# Substitutions in a minibinder against an AMP-binding enzyme C-terminal domain

The target was an AMP-binding enzyme C-terminal domain-containing protein from Desulfallaceae, possibly represented by just one domain.

Target sequence: MTDTLSPNTLVLQVRKMEKALITHPNVADAVVIPQHSPAGEQRIRAFVEPADPPPSAESILAHFKNDWPDIQVPVDIIFKSIPRTPSGKVIRQQLLDS

Starting minibinder, 89 residues: HLVKKQLITFYMVRYILSKKEMKKLKKAMIKGLPYVYKELKKDDSEKEAMNIIDDFIEFINVMDDLINGREPEKYDNVTFEEVEVPDEQ

Folding the sequences together gives this model.
Amino acid sequence: MTDTLSPNTLVLQVRKMEKALITHPNVADAVVIPQHSPAGEQRIRAFVEPADPPPSAESILAHFKNDWPDIQVPVDIIFKSIPRTPSGKVIRQQLLDS
Amino acid sequence: HLVKKQLITFYMVRYILSKKEMKKLKKAMIKGLPYVYKELKKDDSEKEAMNIIDDFIEFINVMDDLINGREPEKYDNVTFEEVEVPDEQ
């Protein structure tokens, strides 16, 4: 699969982005949501659950781009708790209900 | 002129699919599962990798039911609804 929109490629890319964020020492958890705006611009929303002490958005962006240098779209950092089932699956509908 | 297609959301990405496209996508996803699992295990535990594979199986099951005229089960990370879209691209 060469198309980044295929489910197989999308999930692998998204998971790698999440793992890159989680390597930051002040990030407890992370979920990455790729999104196109109504204006047609592509963006990435990174939901970050902060650890103690919490990170700055700037340190997360620097860490993310250092570990994932091929990112060429805007990355938005959004701090919140990550809702997960007892088995560890993200509940994506609850994540976006804020 | 409008035609009916399926809007399926997976990992919060929208796929608007005809029956023919669902057949193609289902086949591709099934063939790719071992590769996806192998790649996930490079950086994930077996539990984390299997949670993601379960999401793929749910998507595959939804498409299989829709292709065959059955009502799919409801899952946390896959949604579906019938939509009417323009007949061109």

The site centred on a target helix bearing the nonpolar Pro7, Leu10, Val11 and Leu12, followed by the basic Arg15 and Lys19. The target also presented a strand from Ile33 to His36 and a second basic patch at Lys89 and Arg92. The binder met this surface with two strands, two helices and their adjoining loops.

All structures and outcomes here were computed, and none was tested by experiment. Each step was compared with the parent, meaning the best design up to that point.

## Step 1: L40Q, I52T and N77W

Predicted binding after L40Q, I52T and N77W was far worse than the parent's. The binder's helical Leu40 had rested against target Leu12 and Arg15, and its Ile52 against the same arginine, while its loop residue Asn77 only grazed target Arg92. The variant could not be placed reliably and was dropped. Polar replacements may have removed useful cover from the leucine and the arginine's hydrocarbon stem.

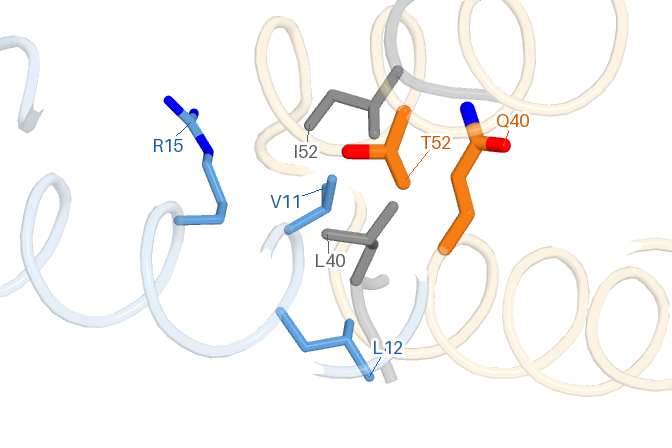
L40Q and I52T on the parent's pose, with old side chains gray, new ones orange, and target Val11, Leu12 and Arg15 blue. In every panel, a dashed line is a polar contact in that particular model; the discussion ignores those that don't recur across predictions.

## Step 2: F10Y, D44Y and F56L

Taken together, F10Y, D44Y and F56L appeared to disfavor modelled binding strongly, and the parent stood. Binder Phe10, in the first strand, and Phe56, in the second helix, had both covered target Pro7 and Val11. Binder Asp44 had formed salt bridges with target Arg15 and Lys19. Losing that charge was a plausible cost, but no dependable complex emerged to show it.

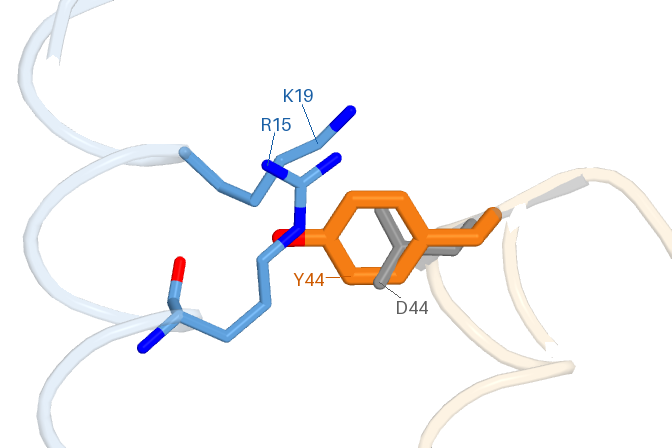
D44Y overlaid on the parent's pose beside target Arg15 and Lys19.

## Step 3: E39W, D54A and D55E

Predicted affinity with E39W, D54A and D55E was severely compromised, so none was kept. Binder Glu39 had lain against target Leu12, while binder Asp55 paired with target Lys89 and the neighbouring Asp54 scarcely reached it. The new arrangement was uncertain. A bulky indole, a longer acid or reduced negative charge could each have contributed.

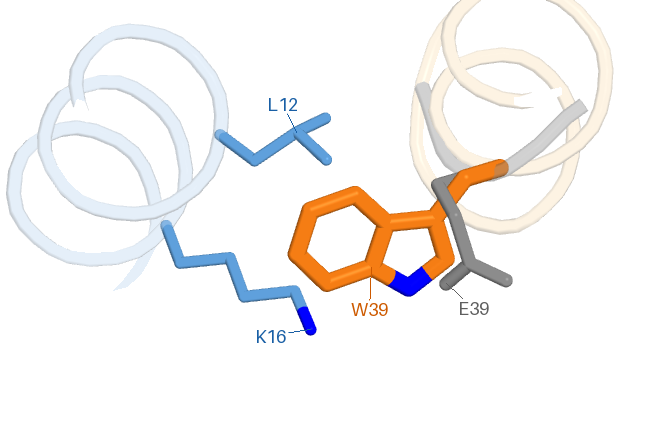
E39W on the parent's pose near target Leu12 and Lys16.

## Step 4: N51Q, D54N and N77R

After N51Q, D54N and N77R, the complex was expected to form far less readily. Binder Asn51 had hydrogen-bonded to the backbone of target Ser87 and leaned on Lys89, whereas the other two positions were peripheral. Glutamine may have overreached that bond, and arginine may have been repelled by the basic patch. No trustworthy placement was found, and the parent remained.

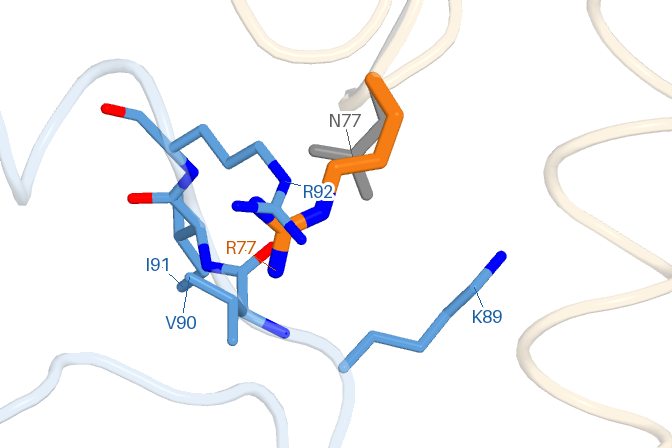
N77R on the parent's pose beside target Lys89, Val90, Ile91 and Arg92.

## Step 5: M12F, D43K and E48D

With M12F, D43K and E48D, the binder was predicted to hold the target far less firmly. Its loop residue Met12 had fitted against target Ile33, Arg92 and Leu96. Its Glu48 had bridged target Arg15 and Lys19, with binder Asp43 just reaching that lysine. The variant had no convincing binding mode and was set aside. A rigid ring may have fitted poorly, or the added lysine and shortened acid may have weakened charge pairing.

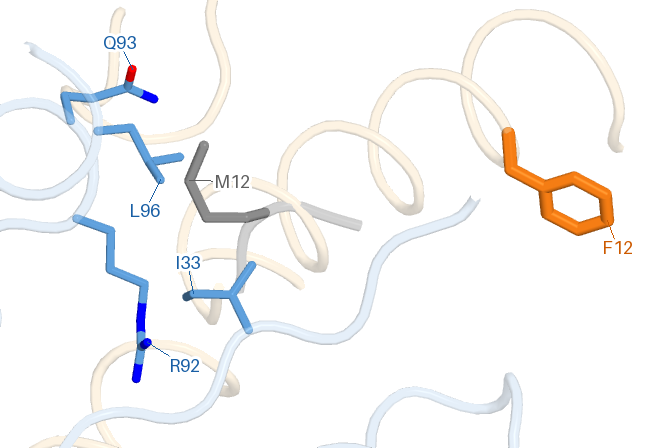
M12F on the parent's pose among target Ile33, Arg92, Gln93 and Leu96.

## Step 6: R14E, F56L and E58W

Computed binding after R14E, F56L and E58W was far better than the parent's. Binder Arg14, in the second strand, had made no lasting contact, but Glu14 formed a backbone-to-backbone hydrogen bond with target His36 and lay against Ser37 and Pro38. Binder Met12 also gained a backbone bond to that histidine, while binder Phe10 and Tyr15 reached target Leu10 and Thr4, respectively.

Binder Leu56 preserved the contacts with target Pro7, Asn8 and Val11, whereas Trp58 gave up the salt bridge to target Lys89. Closer strand pairing was a likely source of the gain, although no substitution was isolated. All three were carried forward.

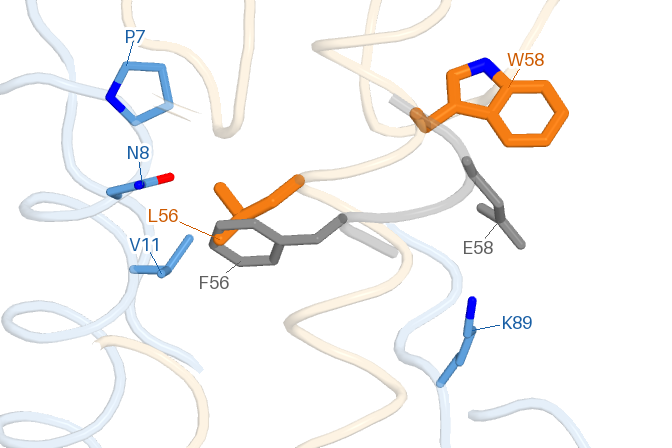
F56L and E58W with target Pro7, Asn8, Val11 and Lys89.

## Step 7: D44H and L56E

As a pair, D44H and L56E were predicted to disfavor binding strongly, and neither was retained. Binder His44 still touched target Arg15 and Lys19 but lacked the aspartate's salt bridges. Binder Glu56 lost target Pro7 and placed a carboxylate against Val11, while binder Met12 lost its backbone bond to target His36. New salt bridges elsewhere, including one from binder Asp43 to target Lys16, apparently could not compensate.

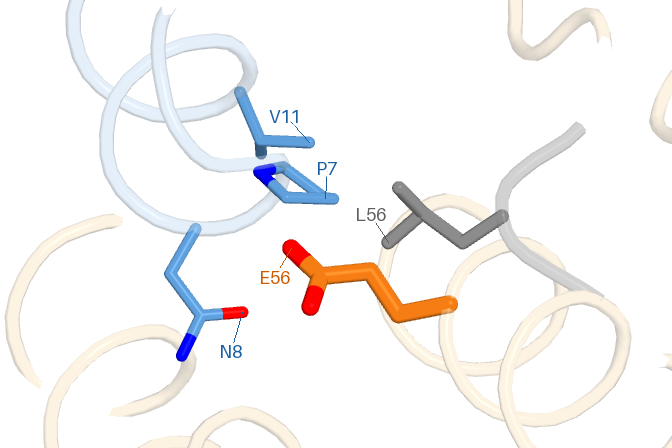
L56E beside target Pro7, Asn8 and Val11.

## Step 8: E14H, I52L and F59L

Expected affinity fell sharply with E14H, I52L and F59L, leaving the parent in place. Binder Glu14 had paired with the backbone of target His36. In the binder's second helix, Ile52 had covered target Val11 and Arg15, and Phe59 had met target Pro7. Both leucines preserved nonpolar character, so shape or the lost acid may have mattered, but the complex was too uncertain to tell.

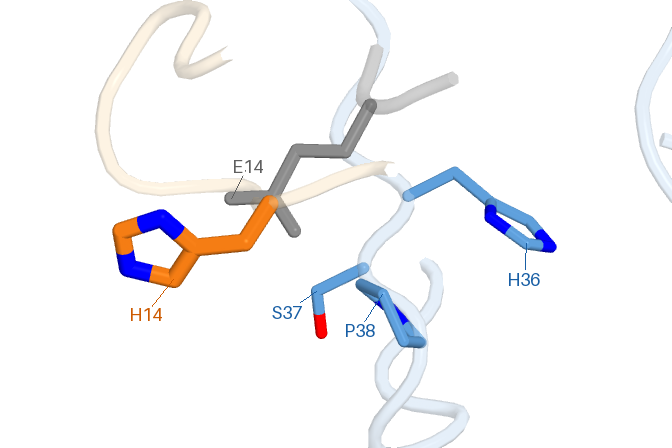
E14H on the parent's pose alongside target His36, Ser37 and Pro38.

## Step 9: Y15F, M29F and D76E

A binder carrying Y15F, M29F and D76E was predicted to associate much less readily and was discarded. Binder Tyr15 had hydrogen-bonded to the backbone of target Leu5, binder Met29 had lain over target Pro7 and Asn8, and binder Asp76 had been marginal. Without a reliable structure, the missing hydroxyl and a stiffer side chain beside the proline remained only possible explanations.

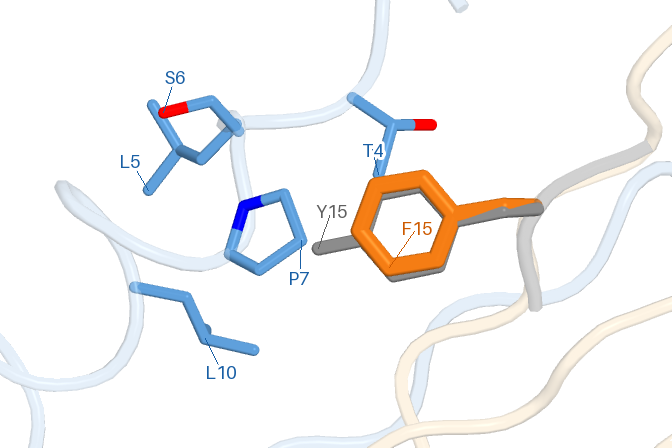
Y15F on the parent's pose with target Thr4, Leu5, Ser6, Pro7 and Leu10.

## Step 10: M12Q, L40D and N51D

With M12Q, L40D and N51D, the binder's modelled hold on the target was far weaker. Its Met12 had contacted target Ile33 and Leu96, its Leu40 target Leu12 and Arg15, and its Asn51 the backbone of target Ser87. The substitutions made nonpolar contact residues polar and removed a side-chain hydrogen-bond donor, any of which could have hurt. No credible complex resulted, and the parent was kept.

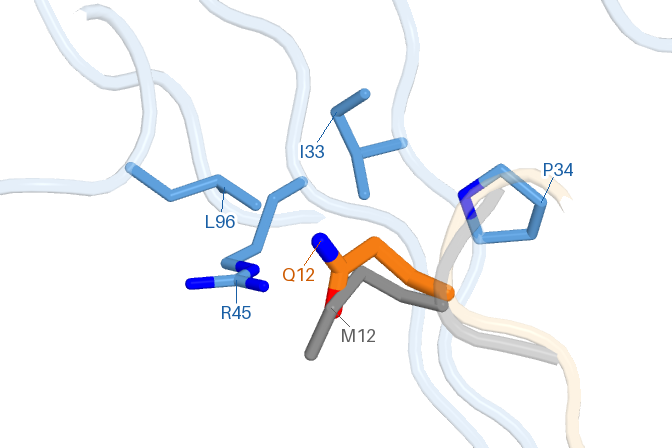
M12Q on the parent's pose near target Ile33, Pro34, Arg45 and Leu96.

## Step 11: L33F, Y35E and E48R

Predicted binding after L33F, Y35E and E48R was much poorer than that of the parent, which stayed. These helical binder positions had only brushed target Asn8, Leu12 and Arg15, respectively, and the variant's placement was unresolved, so contacts did not explain the loss. Repulsion between binder Arg48 and target Arg15 was one possibility.

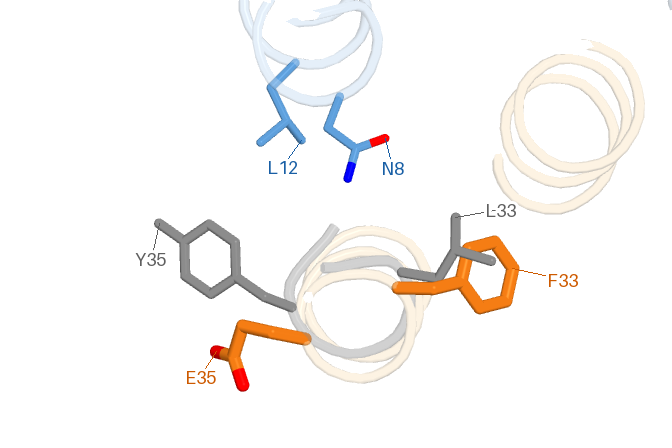
L33F and Y35E on the parent's pose near target Asn8 and Leu12.

## Step 12: M12T, V36Y and F59Y

In combination, M12T, V36Y and F59Y weighed heavily against computed binding and were not adopted. Binder Thr12 kept target Ile33 and bonded to the backbone of Pro34, but lost Leu96 and the backbone bond to His36. Binder Val13 also lost touch with that histidine. Both new tyrosines maintained the earlier contacts, and binder Tyr36 added a hydrogen bond to target Thr9. The visible losses thus pointed toward disturbed strand pairing, without proving it responsible.

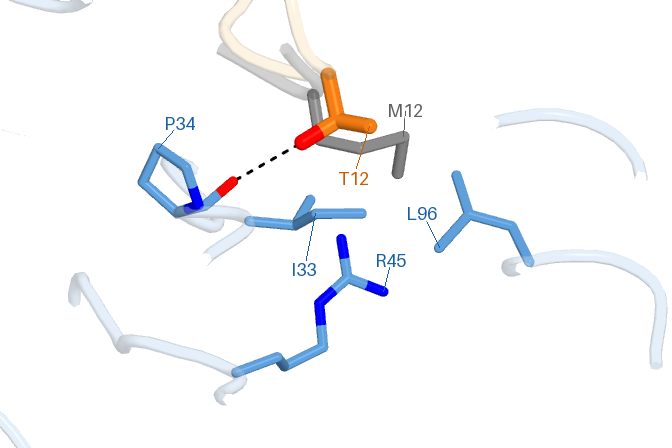
M12T with target Ile33, Pro34, Arg45 and Leu96.

## Step 13: Y11F, V13I and L56H

Modelled affinity for Y11F, V13I and L56H was greatly reduced, and the parent was unchanged. Binder Tyr11 had contacted target Val11 and Arg92, and binder Val13 had nestled against target Leu10, Pro34 and His36. No well-defined complex was obtained. Histidine at binder position 56, like glutamate before it, may have been too polar for target Pro7 and Val11, though the accompanying changes could also have mattered.

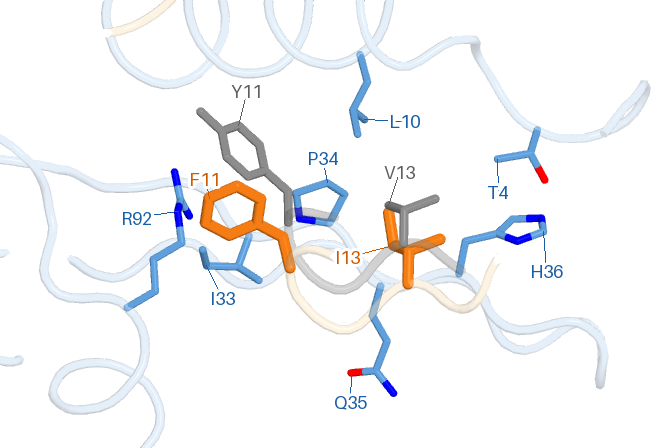
Y11F and V13I on the parent's pose with target residues including Leu10, Pro34, His36 and Arg92.

## Step 14: Y11W and I16V

After Y11W and I16V, the complex was expected to form more readily. In the binder's loop, the larger Trp11 retained target Val11 and Arg92 and extended to Val14, while binder Met12 regained contact with that arginine. Shortening the binder's strand residue Ile16 released target Pro38.

The backbone bonds from binder Met12 and Glu14 to target His36 disappeared, so they were not indispensable in the model. Broader nonpolar contact may have offset their loss. Both substitutions entered the parent.

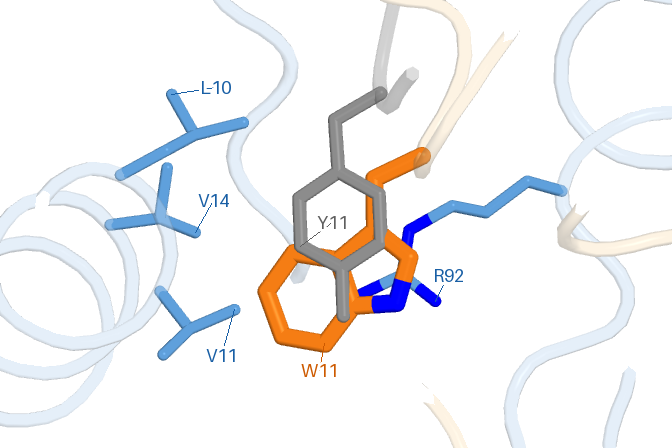
Y11W among target Leu10, Val11, Val14 and Arg92.

## Step 15: W11Y, M12G and W58E

With W11Y, M12G and W58E, the binder was predicted to hold the target more firmly. The restored Tyr11 now touched target Leu10, Val11 and Val14 and hydrogen-bonded to Arg92. Binder Gly12 surrendered methionine's side-chain contacts, but it and Glu14 again bonded to the backbone of target His36. Binder Glu58 recovered its salt bridge to target Lys89, and binder Asp55 gained one to target Arg92.

Glycine's small size and backbone freedom may have let the loop settle closer. This variant became the parent, differing from the step 6 design only by M12G and I16V.

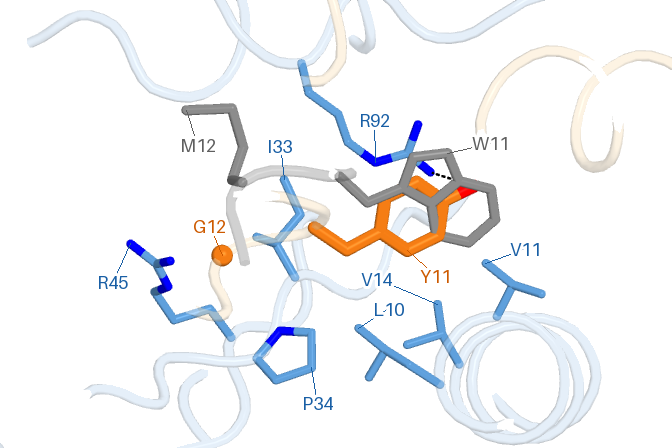
W11Y and M12G with target Leu10, Val11, Val14, Ile33, Pro34, Arg45 and Arg92.

## Step 16: M29Q, L33F and F59Y

Computed binding after M29Q, L33F and F59Y was about on par with that of the parent, which was retained. Binder Gln29 reproduced methionine's contacts with target Pro7 and Asn8, binder Phe33 settled against the asparagine, and binder Tyr59 stayed on the proline. Hydrogen bonds around binder Asp76 and Asn77 were rearranged. This tolerance suggested that L33F and F59Y had not been the main liabilities in steps 11 and 12, although the parent had since changed.

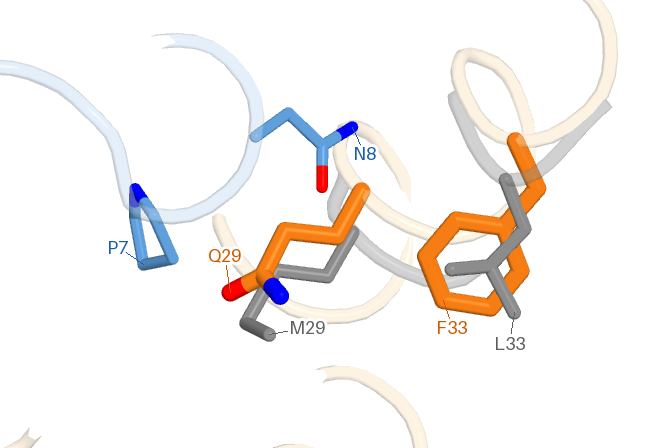
M29Q and L33F beside target Pro7 and Asn8.

## Step 17: F10D, L40A and F59D

Together, F10D, L40A and F59D appeared highly unfavorable to predicted binding and were rejected. Binder Phe10 had covered target Pro7, Leu10 and Val11, with binder Phe59 sharing the proline and binder Leu40 covering target Leu12 and Arg15. The variant found no secure placement, probably because aspartate and alanine could not replace this hydrophobic surface.

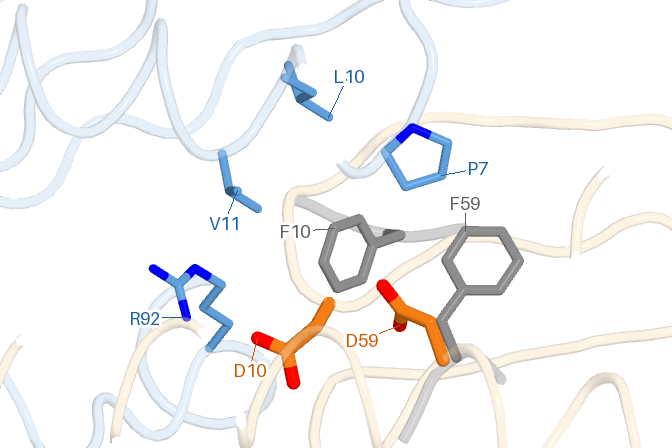
F10D and F59D on the parent's pose with target Pro7, Leu10, Val11 and Arg92.

## Step 18: G32N and E58D

Predicted affinity with G32N and E58D was essentially unaltered, so the parent remained. In the binder's first helix, Asn32 merely skimmed target Asn8, as glycine had. Binder Asp58 preserved the salt bridge to target Lys89, whose flexible side chain could presumably accommodate the shorter acid.

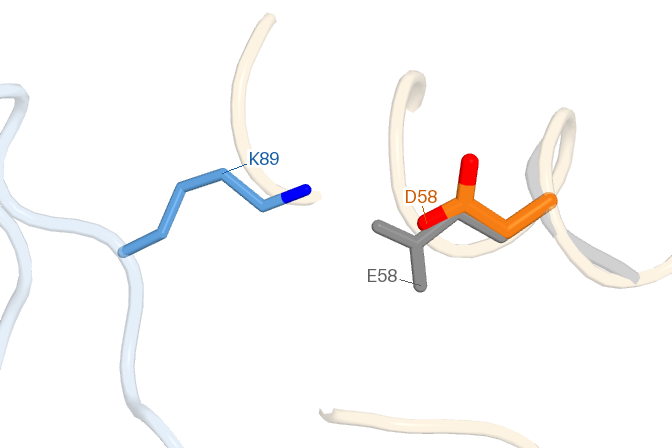
E58D beside target Lys89.

## Step 19: Y11Q, D55A and E58Y

Following Y11Q, D55A and E58Y, the complex was expected to assemble far less readily. The binder lost the ring that had spanned target Leu10, Val11, Val14 and Arg92, along with the acids that had engaged target Lys89 and Arg92. Either loss could have been costly, but the variant's orientation was undetermined. It was not carried forward.

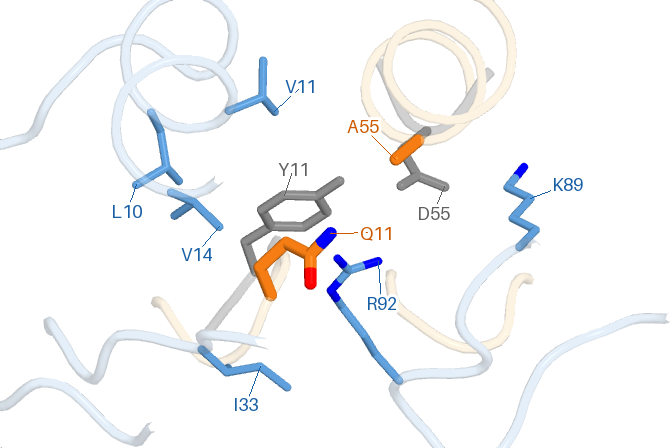
Y11Q and D55A on the parent's pose with target Leu10, Val11, Val14, Ile33, Lys89 and Arg92.

## The resulting design

The best design came from step 15, with predicted binding far better than at the start. It carried M12G, R14E, I16V and F56L, positions 11 and 58 having returned to their original residues.

Final sequence: HLVKKQLITFYGVEYVLSKKEMKKLKKAMIKGLPYVYKELKKDDSEKEAMNIIDDLIEFINVMDDLINGREPEKYDNVTFEEVEVPDEQ

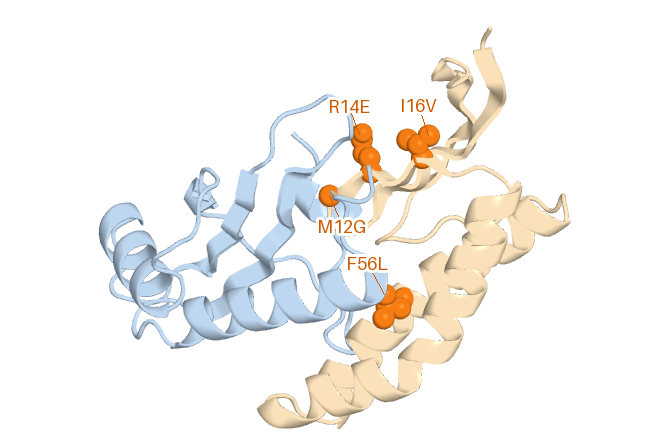
The whole final complex, with the target pale blue, the binder pale orange and side chains that differ from the start as orange spheres.

## What the predictions favored

The predictions favored nonpolar cover for the target helix from Pro7 to Arg15. The binder supplied it with aromatic Phe10, Tyr11, Tyr15 and Phe59 and aliphatic Val13, Val36, Leu40, Ile52 and Leu56. Beside target His36, the best design used backbone pairing through binder Gly12 and Glu14.

Around this core, the favored binder set Asp44 and Glu48 against the target's Arg15 and Lys19 patch, and Asp55 and Glu58 against its Lys89 and Arg92 patch, with binder Asn51 bonding to target Ser87. Binder position 58 was permissive, and Gln29, Asn32, Phe33 and Tyr59 were tolerated.

Because substitutions always came in groups, these preferences remained inferences. The predictions argued most consistently against small or polar residues at binder position 40, polar or charged ones at 56, and removal of the acid at 44.